Tuning a minibinder against a bacterial Fe-S cluster protein

Target, an Fe-S cluster protein (possibly one domain of it) from the bacterial candidate phyla: MSMYREQILDHYKNPRNRGRLDDFTHYSGKVSNPLCGDEVEVWVQMSIVNCQLSNIVAIGFDGHGCAICIASASLLTEWAKEKEIQEVEQMTSETVTDLLGISLTPVRLKCALLVRDALREALSRGVIM

Starting design, a 94-residue minibinder: GDDDDDDATEEERREALEEAKLYADLFFSAAADGGEPSDDDIDEVAARIVKAARRSRSPDARRRVLRHLRELAEENEALRELYRRVVRRLLRHQ

Modelled complex:
């Protein structure tokens, strides 16, 4: 089994960043995939430097979903830490599939992209506080 | 209780089902990456799927795993062989 498959299993069984943040600047609301019934939500704490948003300091996610959804959420939230907002806003489906390192059916790809959609939603809604 | 926590047991059943599905998805990825999987690879993945499905101890979970594999097998010939081997292993009660 390739290193990518072992990484995916690890992130499914031991998801990073699972849980609501105590402090956050952005929140996605609940985002769902009607095809598979998965549902996630994302909290983001951005740093503020000179009254401007800068880098992602922390991310939390929660929800329920298939193993691919959970593993992708774990991998993507780890990737997004310390990224500038522009880097995250420019992420694509290839960003997610490159992190997973595997090919997916169209149905499974939608599961993998759910957390990306939630992260985009959180950032698009603007600062909560 | 020790052995009869319904919430933990039901969660364990769901996790076993999701793990079995994950093995199938990872095998699909390997097949899609342009190689024909070896006979030994198919056997190993089938054994992992069956082991995960049996941990659920639920006939419903095994049916859901088989349905998932059958749906994937419609899209990819290598997954058809995996599906056949999982069915054979489950019918042999191994």
């Amino acid at each position: 089994m390739s290193m990518y498959r072992e990484q995916i299993l690890d992130h499914y069984k031991n998801p990073r960043n699972r849980g609501r943040l105590d402090d956050f600047t952005h929140y996605s609301g609940k985002v769902s995939n009607p095809l598979c019934g998965d549902e996630v939500e994302v909290w983001v704490q951005m740093s503020i430097v000179n009254c401007q948003l800068s880098n992602i300091v922390a991310i939390g996610f929660d929800g329920h979903g298939c193993a691919i959804c959970i593993a992708s959420a774990s991998l993507l939230t780890e990737w997004a830490k310390e990224k500038e907002i522009q880097e995250v806003e420019q992420m694509t489906s290839e960003t997610v599939t490159d992190l997973l390192g595997i090919s997916l059916t169209p149905v499974r790809l939608k599961c993998a992209l759910l957390v990306r959609d939630a992260l985009r939603e959180a950032l698009s809604r603007g600062v909560i506080m | 209780g020790d052995d009869d926590d319904d919430d933990a047991t039901e969660e364990e059943r769901r996790e076993a089902l999701e793990e079995a599905k994950l093995y199938a998805d990872l095998f699909f990825s390997a097949a899609a990456d342009g190689g024909e999987p070896s006979d030994d690879d198919i056997d190993e993945v089938a054994a992992r799927i069956v082991k995960a499905a049996r941990r659920s101890r639920s006939p419903d979970a095994r049916r859901r795993v088989l349905r998932h594999l059958r749906e994937l097998a419609e899209e990819n010939e290598a997954l058809r062989e995996l599906y056949r081997r999982v069915v054979r292993r489950l019918l042999r009660h191994q």

The site includes the target's M1 and the helix after it (R5, E6, I8, L9, Y12, K13), the C66 to I68 stretch, and a loop from I102 to T105 that leads into V107 and R108. All structures and outcomes here come from prediction, with nothing measured at the bench. Mutations are always in the binder, and each variant is compared with the parent, meaning the best design so far.

1. The first variant changes E to K at position 18 and A to G at position 30, both in helix 1. The starting design has no reliable placement on the target, so neither residue has known contacts. The variant ranks worse and is dropped. It has no reliable placement either, which leaves the result unexplained.

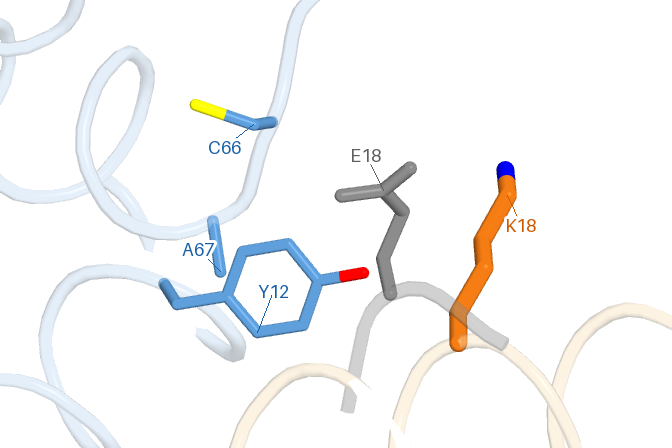
E to K at position 18 near target Y12, C66 and A67, with the old side chain gray, the new one orange and target residues blue. These views use one predicted model apiece and draw its polar contacts as dashes; the description keeps to bonds found in a majority of the models.

2. Next come E to G at position 15 (helix 1), R to Q at 48 (helix 2) and L to R at 72 (helix 3), again without known contacts. Together they are predicted to impair binding, so the starting design stays. The model still cannot place the binder.

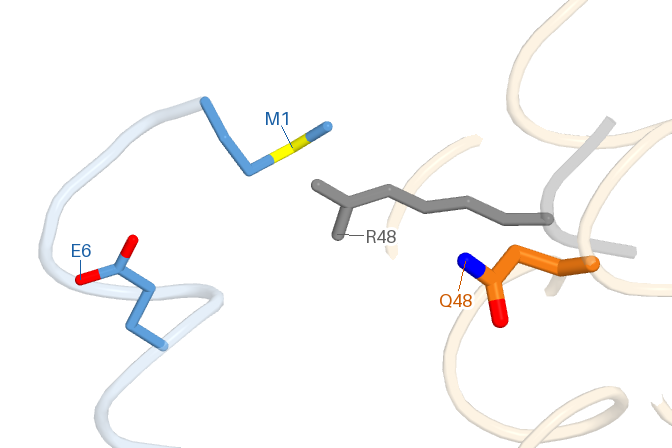
R to Q at position 48, with target M1 and E6.

3. This variant takes L to I at position 26 in helix 1 and E to S at 44 in helix 2, on the same unplaced parent. It ranks better, and both mutations carry forward. The binder now has a credible pose, with I26 grazing target R5 and S44 making no lasting contact. Isoleucine's shape may suit this spot, but neither mutation is tested alone.

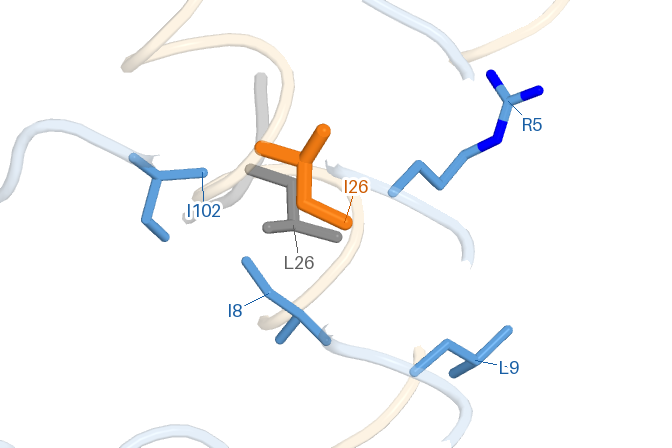
L to I at position 26, with target R5, I8, L9 and I102.

4. F to Y at position 28 alters a helix 1 ring that rests on target T105. Predicted binding improves, and this becomes the parent. Y28 lies against both L104 and T105. Tyrosine keeps the flat ring and adds a polar tip, which plausibly suits a partly exposed loop.

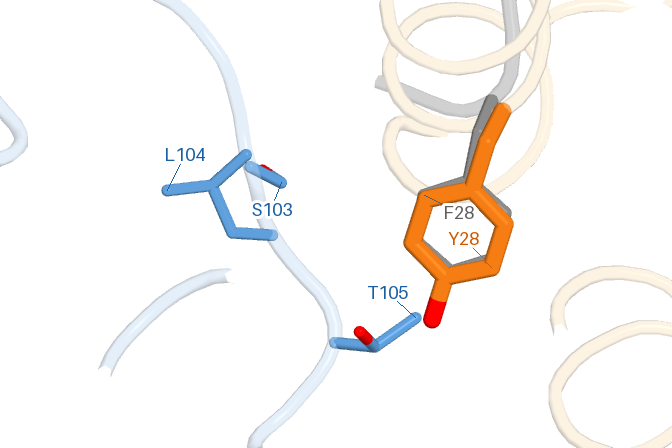
F to Y at position 28, with target S103, L104 and T105.

5. G to E at position 35, in a loop, is paired with E to D at 71, in helix 3. Neither old residue has a steady hold on the target. The pair ranks better and is kept. E35 forms a salt bridge with target R5, D71 makes no consistent contact, and binder R48 gains a bridge to target E6. The new charge pairs are the likeliest explanation.

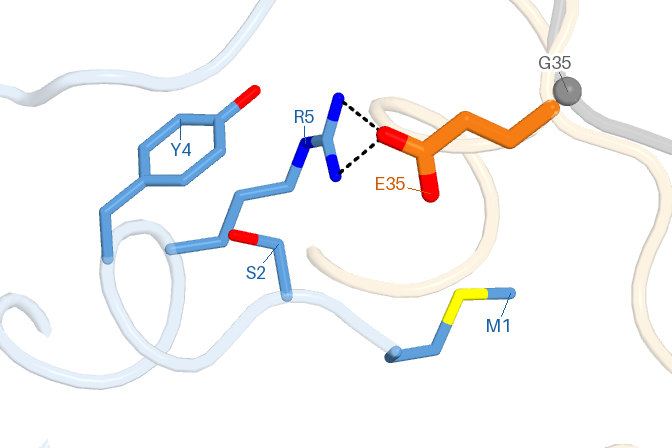
G to E at position 35, with target M1, S2, Y4 and R5.

6. F to Y at position 27 changes the helix 1 ring that sits against target M1. This is predicted to impair binding and is discarded. Y27 loses M1, and three other binder contacts go too: D25 with target I68, I26 with I8, and R48 with E6. The hydroxyl may fit poorly beside a nonpolar methionine and shift the helix.

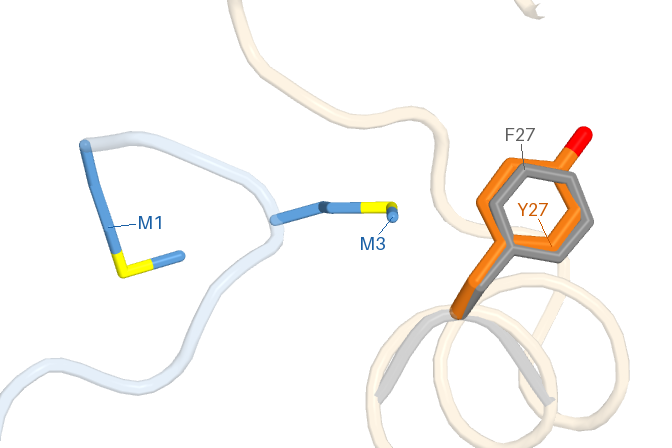
F to Y at position 27, with target M1 and M3.

7. Here the mutations are R to W at position 14 and E to V at 35. R14 hydrogen bonds to the backbone of target G65, and E35 pairs with R5. The variant ranks worse, so the parent stands. Neither replacement engages the target, while binder E18 loses target Y12 and binder D33 loses its hydrogen bond to S103. Trading polar links for hydrophobic groups probably loosens both ends of helix 1.

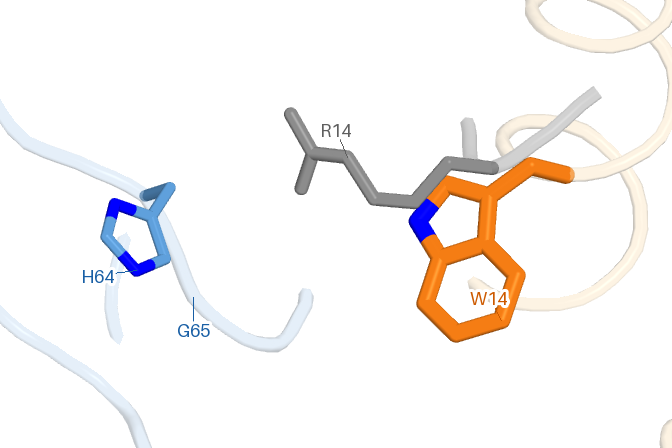
R to W at position 14, with target H64 and G65.

8. E to W at position 19 replaces a helix 1 glutamate that lies along target K13 and forms a salt bridge with it. The variant ranks far worse and is rejected. No dependable pose remains. Tryptophan is bulky and cannot balance the lysine's charge, and either could be the cause.

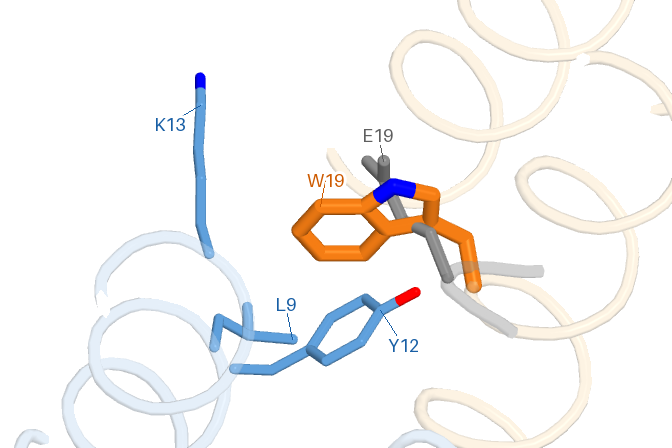
E to W at position 19, with target L9, Y12 and K13.

9. L to I at position 22 comes with D to E at 41. L22, in helix 1, nestles among target I8, L9, Y12, A67 and I68, while D41, in helix 2, only brushes M1. Predicted binding falls sharply, and the parent is retained. The model can no longer place the binder. Isoleucine branches closer to the backbone and may not fill this hydrophobic pocket as leucine does, though position 41 could contribute.

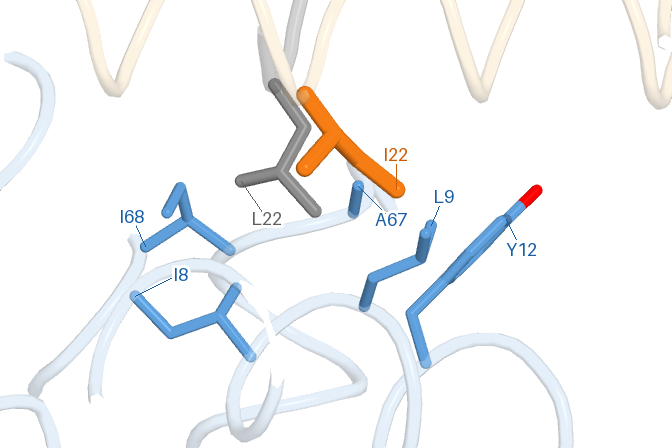
L to I at position 22, with target I8, L9, Y12, A67 and I68.

10. Two neighbors change, E to D at position 18 and E to L at 19. E18 rests on target Y12 and C66 and hydrogen bonds to the A67 backbone, and E19 pairs with K13. This variant ranks far worse and goes no further. Its placement is uncertain. Aspartate may be too short to reach A67, and leucine, like tryptophan before it, gives up the salt bridge.

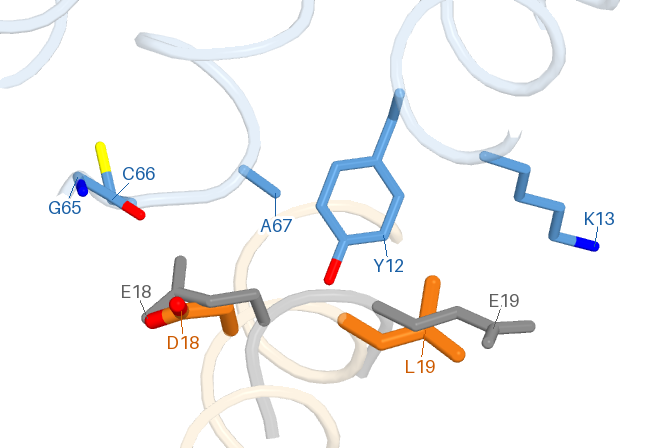
E to D at position 18 and E to L at 19, with target Y12, K13, G65, C66 and A67.

11. A to P at position 30 affects a small helix 1 residue tucked against target M1 and R5. It is predicted to impair binding severely and is not kept. The pose becomes unreliable. Proline lacks the backbone NH that a helix needs, so it probably distorts the main contact helix.

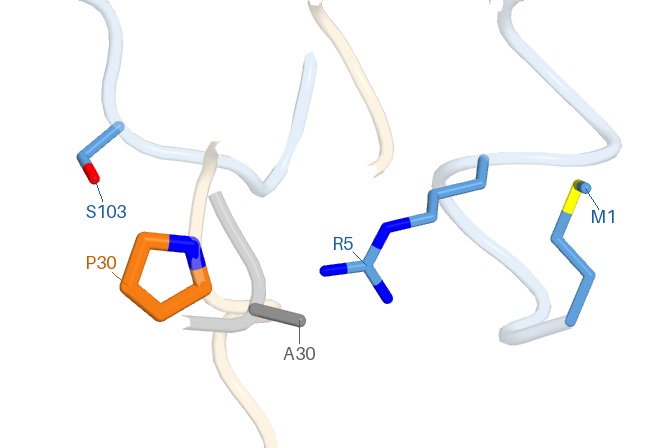
A to P at position 30, with target M1, R5 and S103.

12. This variant combines L to T at position 22, R to Y at 48 and E to K at 75. L22 fills the hydrophobic pocket, R48 pairs with target E6, and E75, in helix 3, leans on T105. It ranks far worse, leaving the parent in place. No trustworthy pose emerges. A small polar threonine in the pocket is a likely culprit, but the two charge changes may also matter.

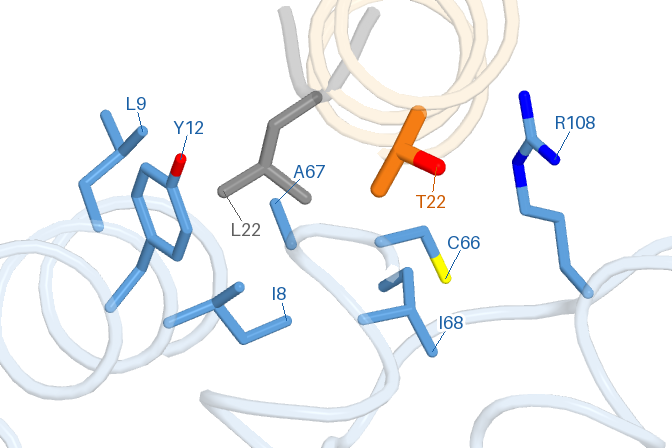
L to T at position 22, with target I8, L9, Y12, C66, A67, I68 and R108.

13. E to H at position 15 is joined by Y to F at 28. E15 just skims target Y12, and Y28 covers L104 and T105. The prediction is much poorer, so neither mutation stays. The binder loses its defined placement. That agrees with the earlier preference for tyrosine, but an earlier parent held a pose with F28, so H15 may share the blame.

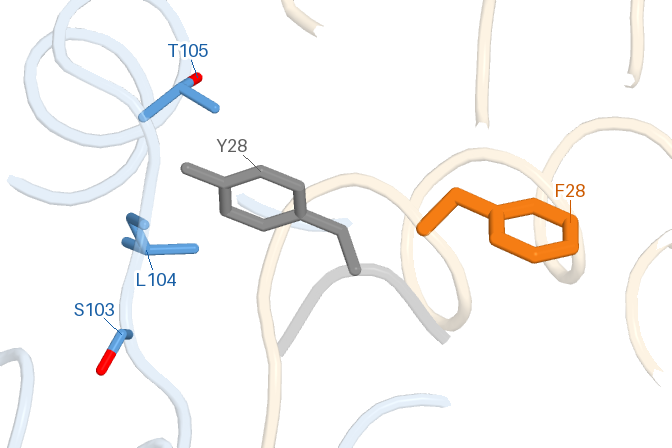
Y to F at position 28, with target S103, L104 and T105.

14. Helix 1 receives K to R at position 21 and Y to R at 23. K21 sits near the like-charged target R108, and Y23 lies on L9. The variant ranks better and becomes the parent. R23 keeps the L9 contact and adds a salt bridge to target E6, despite being near K13, while R21 remains close to R108. Binder Y28 gains target S103 and binder H68 hydrogen bonds to R108, but the D33 to S103 and R48 to E6 links disappear. Arginine probably suits position 23 because its stem can cover a leucine while its tip meets an acid.

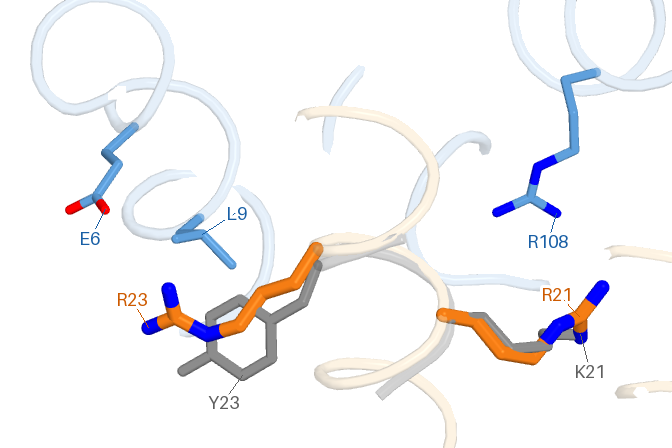
Y to R at position 23 and K to R at 21, with target E6, L9 and R108.

15. L to A at position 22 accompanies E to L at 75, changing the pocket residue and the one against target T105. The pair is predicted to impair binding greatly and is set aside. No convincing pose survives. Alanine would leave much of the pocket empty, which fits a need for leucine's size and shape, although position 22 never changes alone.

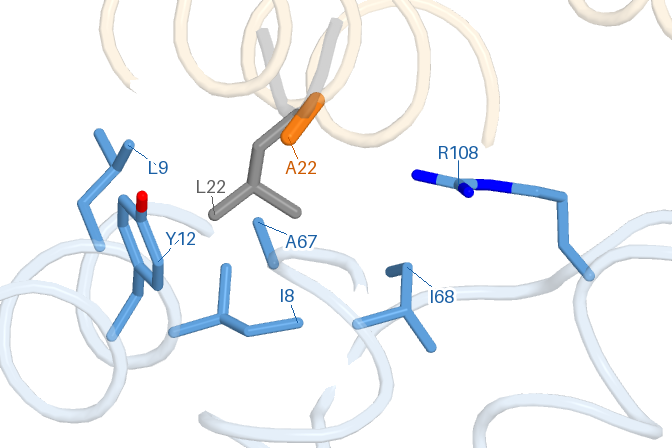
L to A at position 22, overlaid on the earlier design's pose, with target I8, L9, Y12, A67, I68 and R108.

16. Next are E to A at position 75 and R to A at 92. E75 contacts target T105, whereas R92, in helix 4, has no regular partner on the target. This ranks better, and both alanines carry forward. A75 touches T105 only lightly, and A92 makes no steady contact. The contacts do not explain the gain, though a small side chain may sit more easily beside the loop.

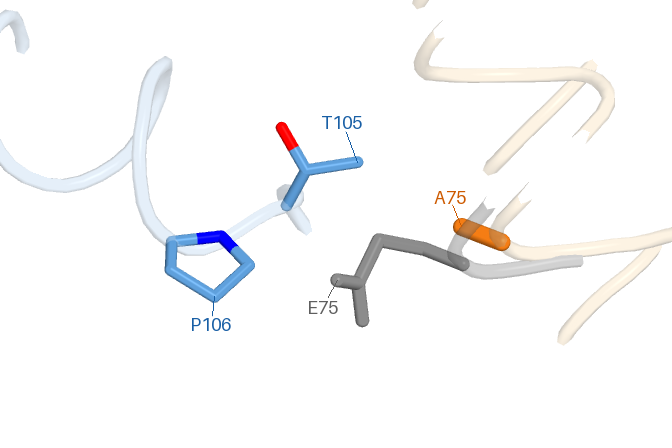
E to A at position 75, with target T105 and P106.

17. Three acids change: E to G at position 15, D to E at 25 and E to D at 35. E15 grazes target Y12, D25 rests on I68 and pairs with R108, and E35 pairs with R5. The result ranks far worse, and the parent holds. The model finds no firm placement. Positions 25 and 35 keep their charge, so side-chain length may matter, or glycine may destabilize helix 1.

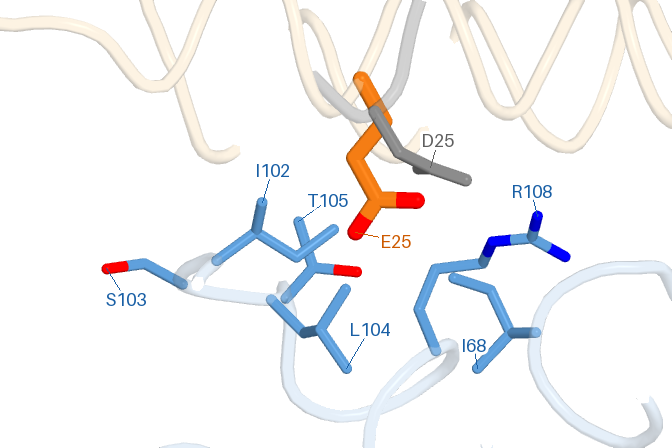
D to E at position 25, overlaid on the earlier design's pose, with target I68, I102, S103, L104, T105 and R108.

18. R to H at position 14 goes with H to R at 93. R14 now makes only glancing contact with target G65, and H93, in the binder's tail, has no steady contact. Predicted binding drops steeply, so both are discarded. The pose is no longer dependable, an effect that such slight contacts cannot account for.

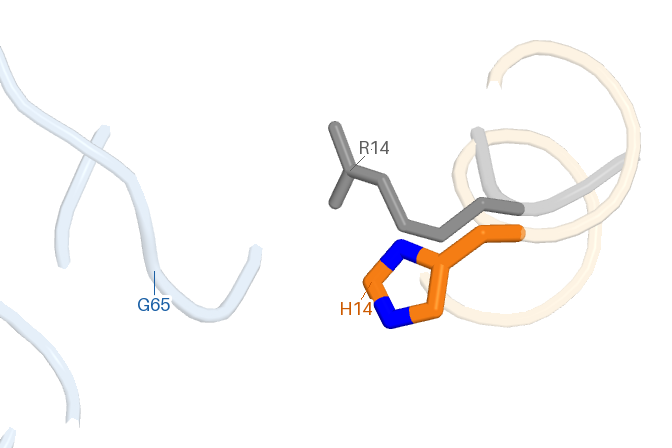
R to H at position 14, overlaid on the earlier design's pose, with target G65.

19. This variant has A to V at position 31 and D to E at 33, in helix 1, plus V to A at 86, in helix 4. Only D33 engages the target, through a salt bridge with R5. It ranks better, and all three are kept. E33 preserves the bridge, V31 and A86 make no lasting contact, and binder D71 now hydrogen bonds to target T105 and rests against T105 and V107. A small adjustment in how helix 3 sits may be responsible, but no single mutation can be credited.

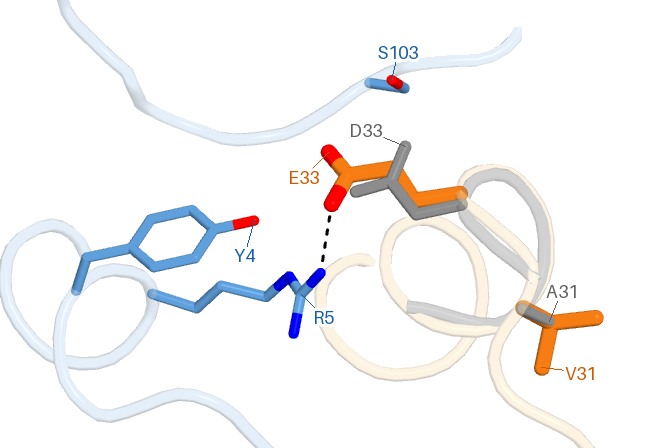
D to E at position 33 and A to V at 31, with target Y4, R5 and S103.

That last variant is the best overall, ranking far better than the start and with a confidently predicted interface: GDDDDDDATEEERREALEEARLRADIFYSAVAEGEEPSDDDIDSVAARIVKAARRSRSPDARRRVLRHLRDLAEANEALRELYRRAVRRLLAHQ

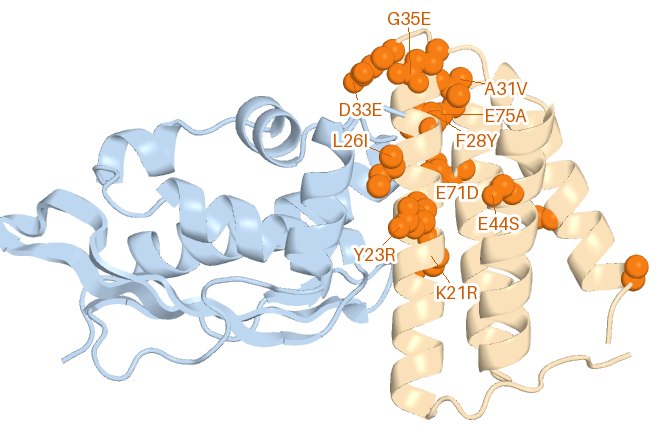
The final complex, with the target pale blue, the binder pale orange and side chains that differ from the start as orange spheres.

The predictions favor a binder that lays one unbroken helix across this site, with a hydrophobic center. Binder L22 fills the pocket of target I8, L9, Y12, A67 and I68, I26 covers M1, R5, I8 and L9, and F27 meets M1. Along the target's loop, tyrosine is preferred at binder position 28, and S29 hydrogen bonds to the S103 backbone. Helix 3 adds H68 against target R108, D71 against T105 and V107, and a small A75 beside T105.

Around that center, the favored charges mostly complement the target's: binder E19 for K13, D25 for R108, E33 and E35 for R5, and R23 for E6. Binder E18 supplies the reach to the A67 backbone.

The models argue most directly against proline at position 30, tryptophan at 19 and tyrosine at 27. Variants with a smaller or differently branched residue at 22, a replacement for R14 or E15, or a different acid length at 18, 25 or 35 also rank worse, though always alongside other mutations.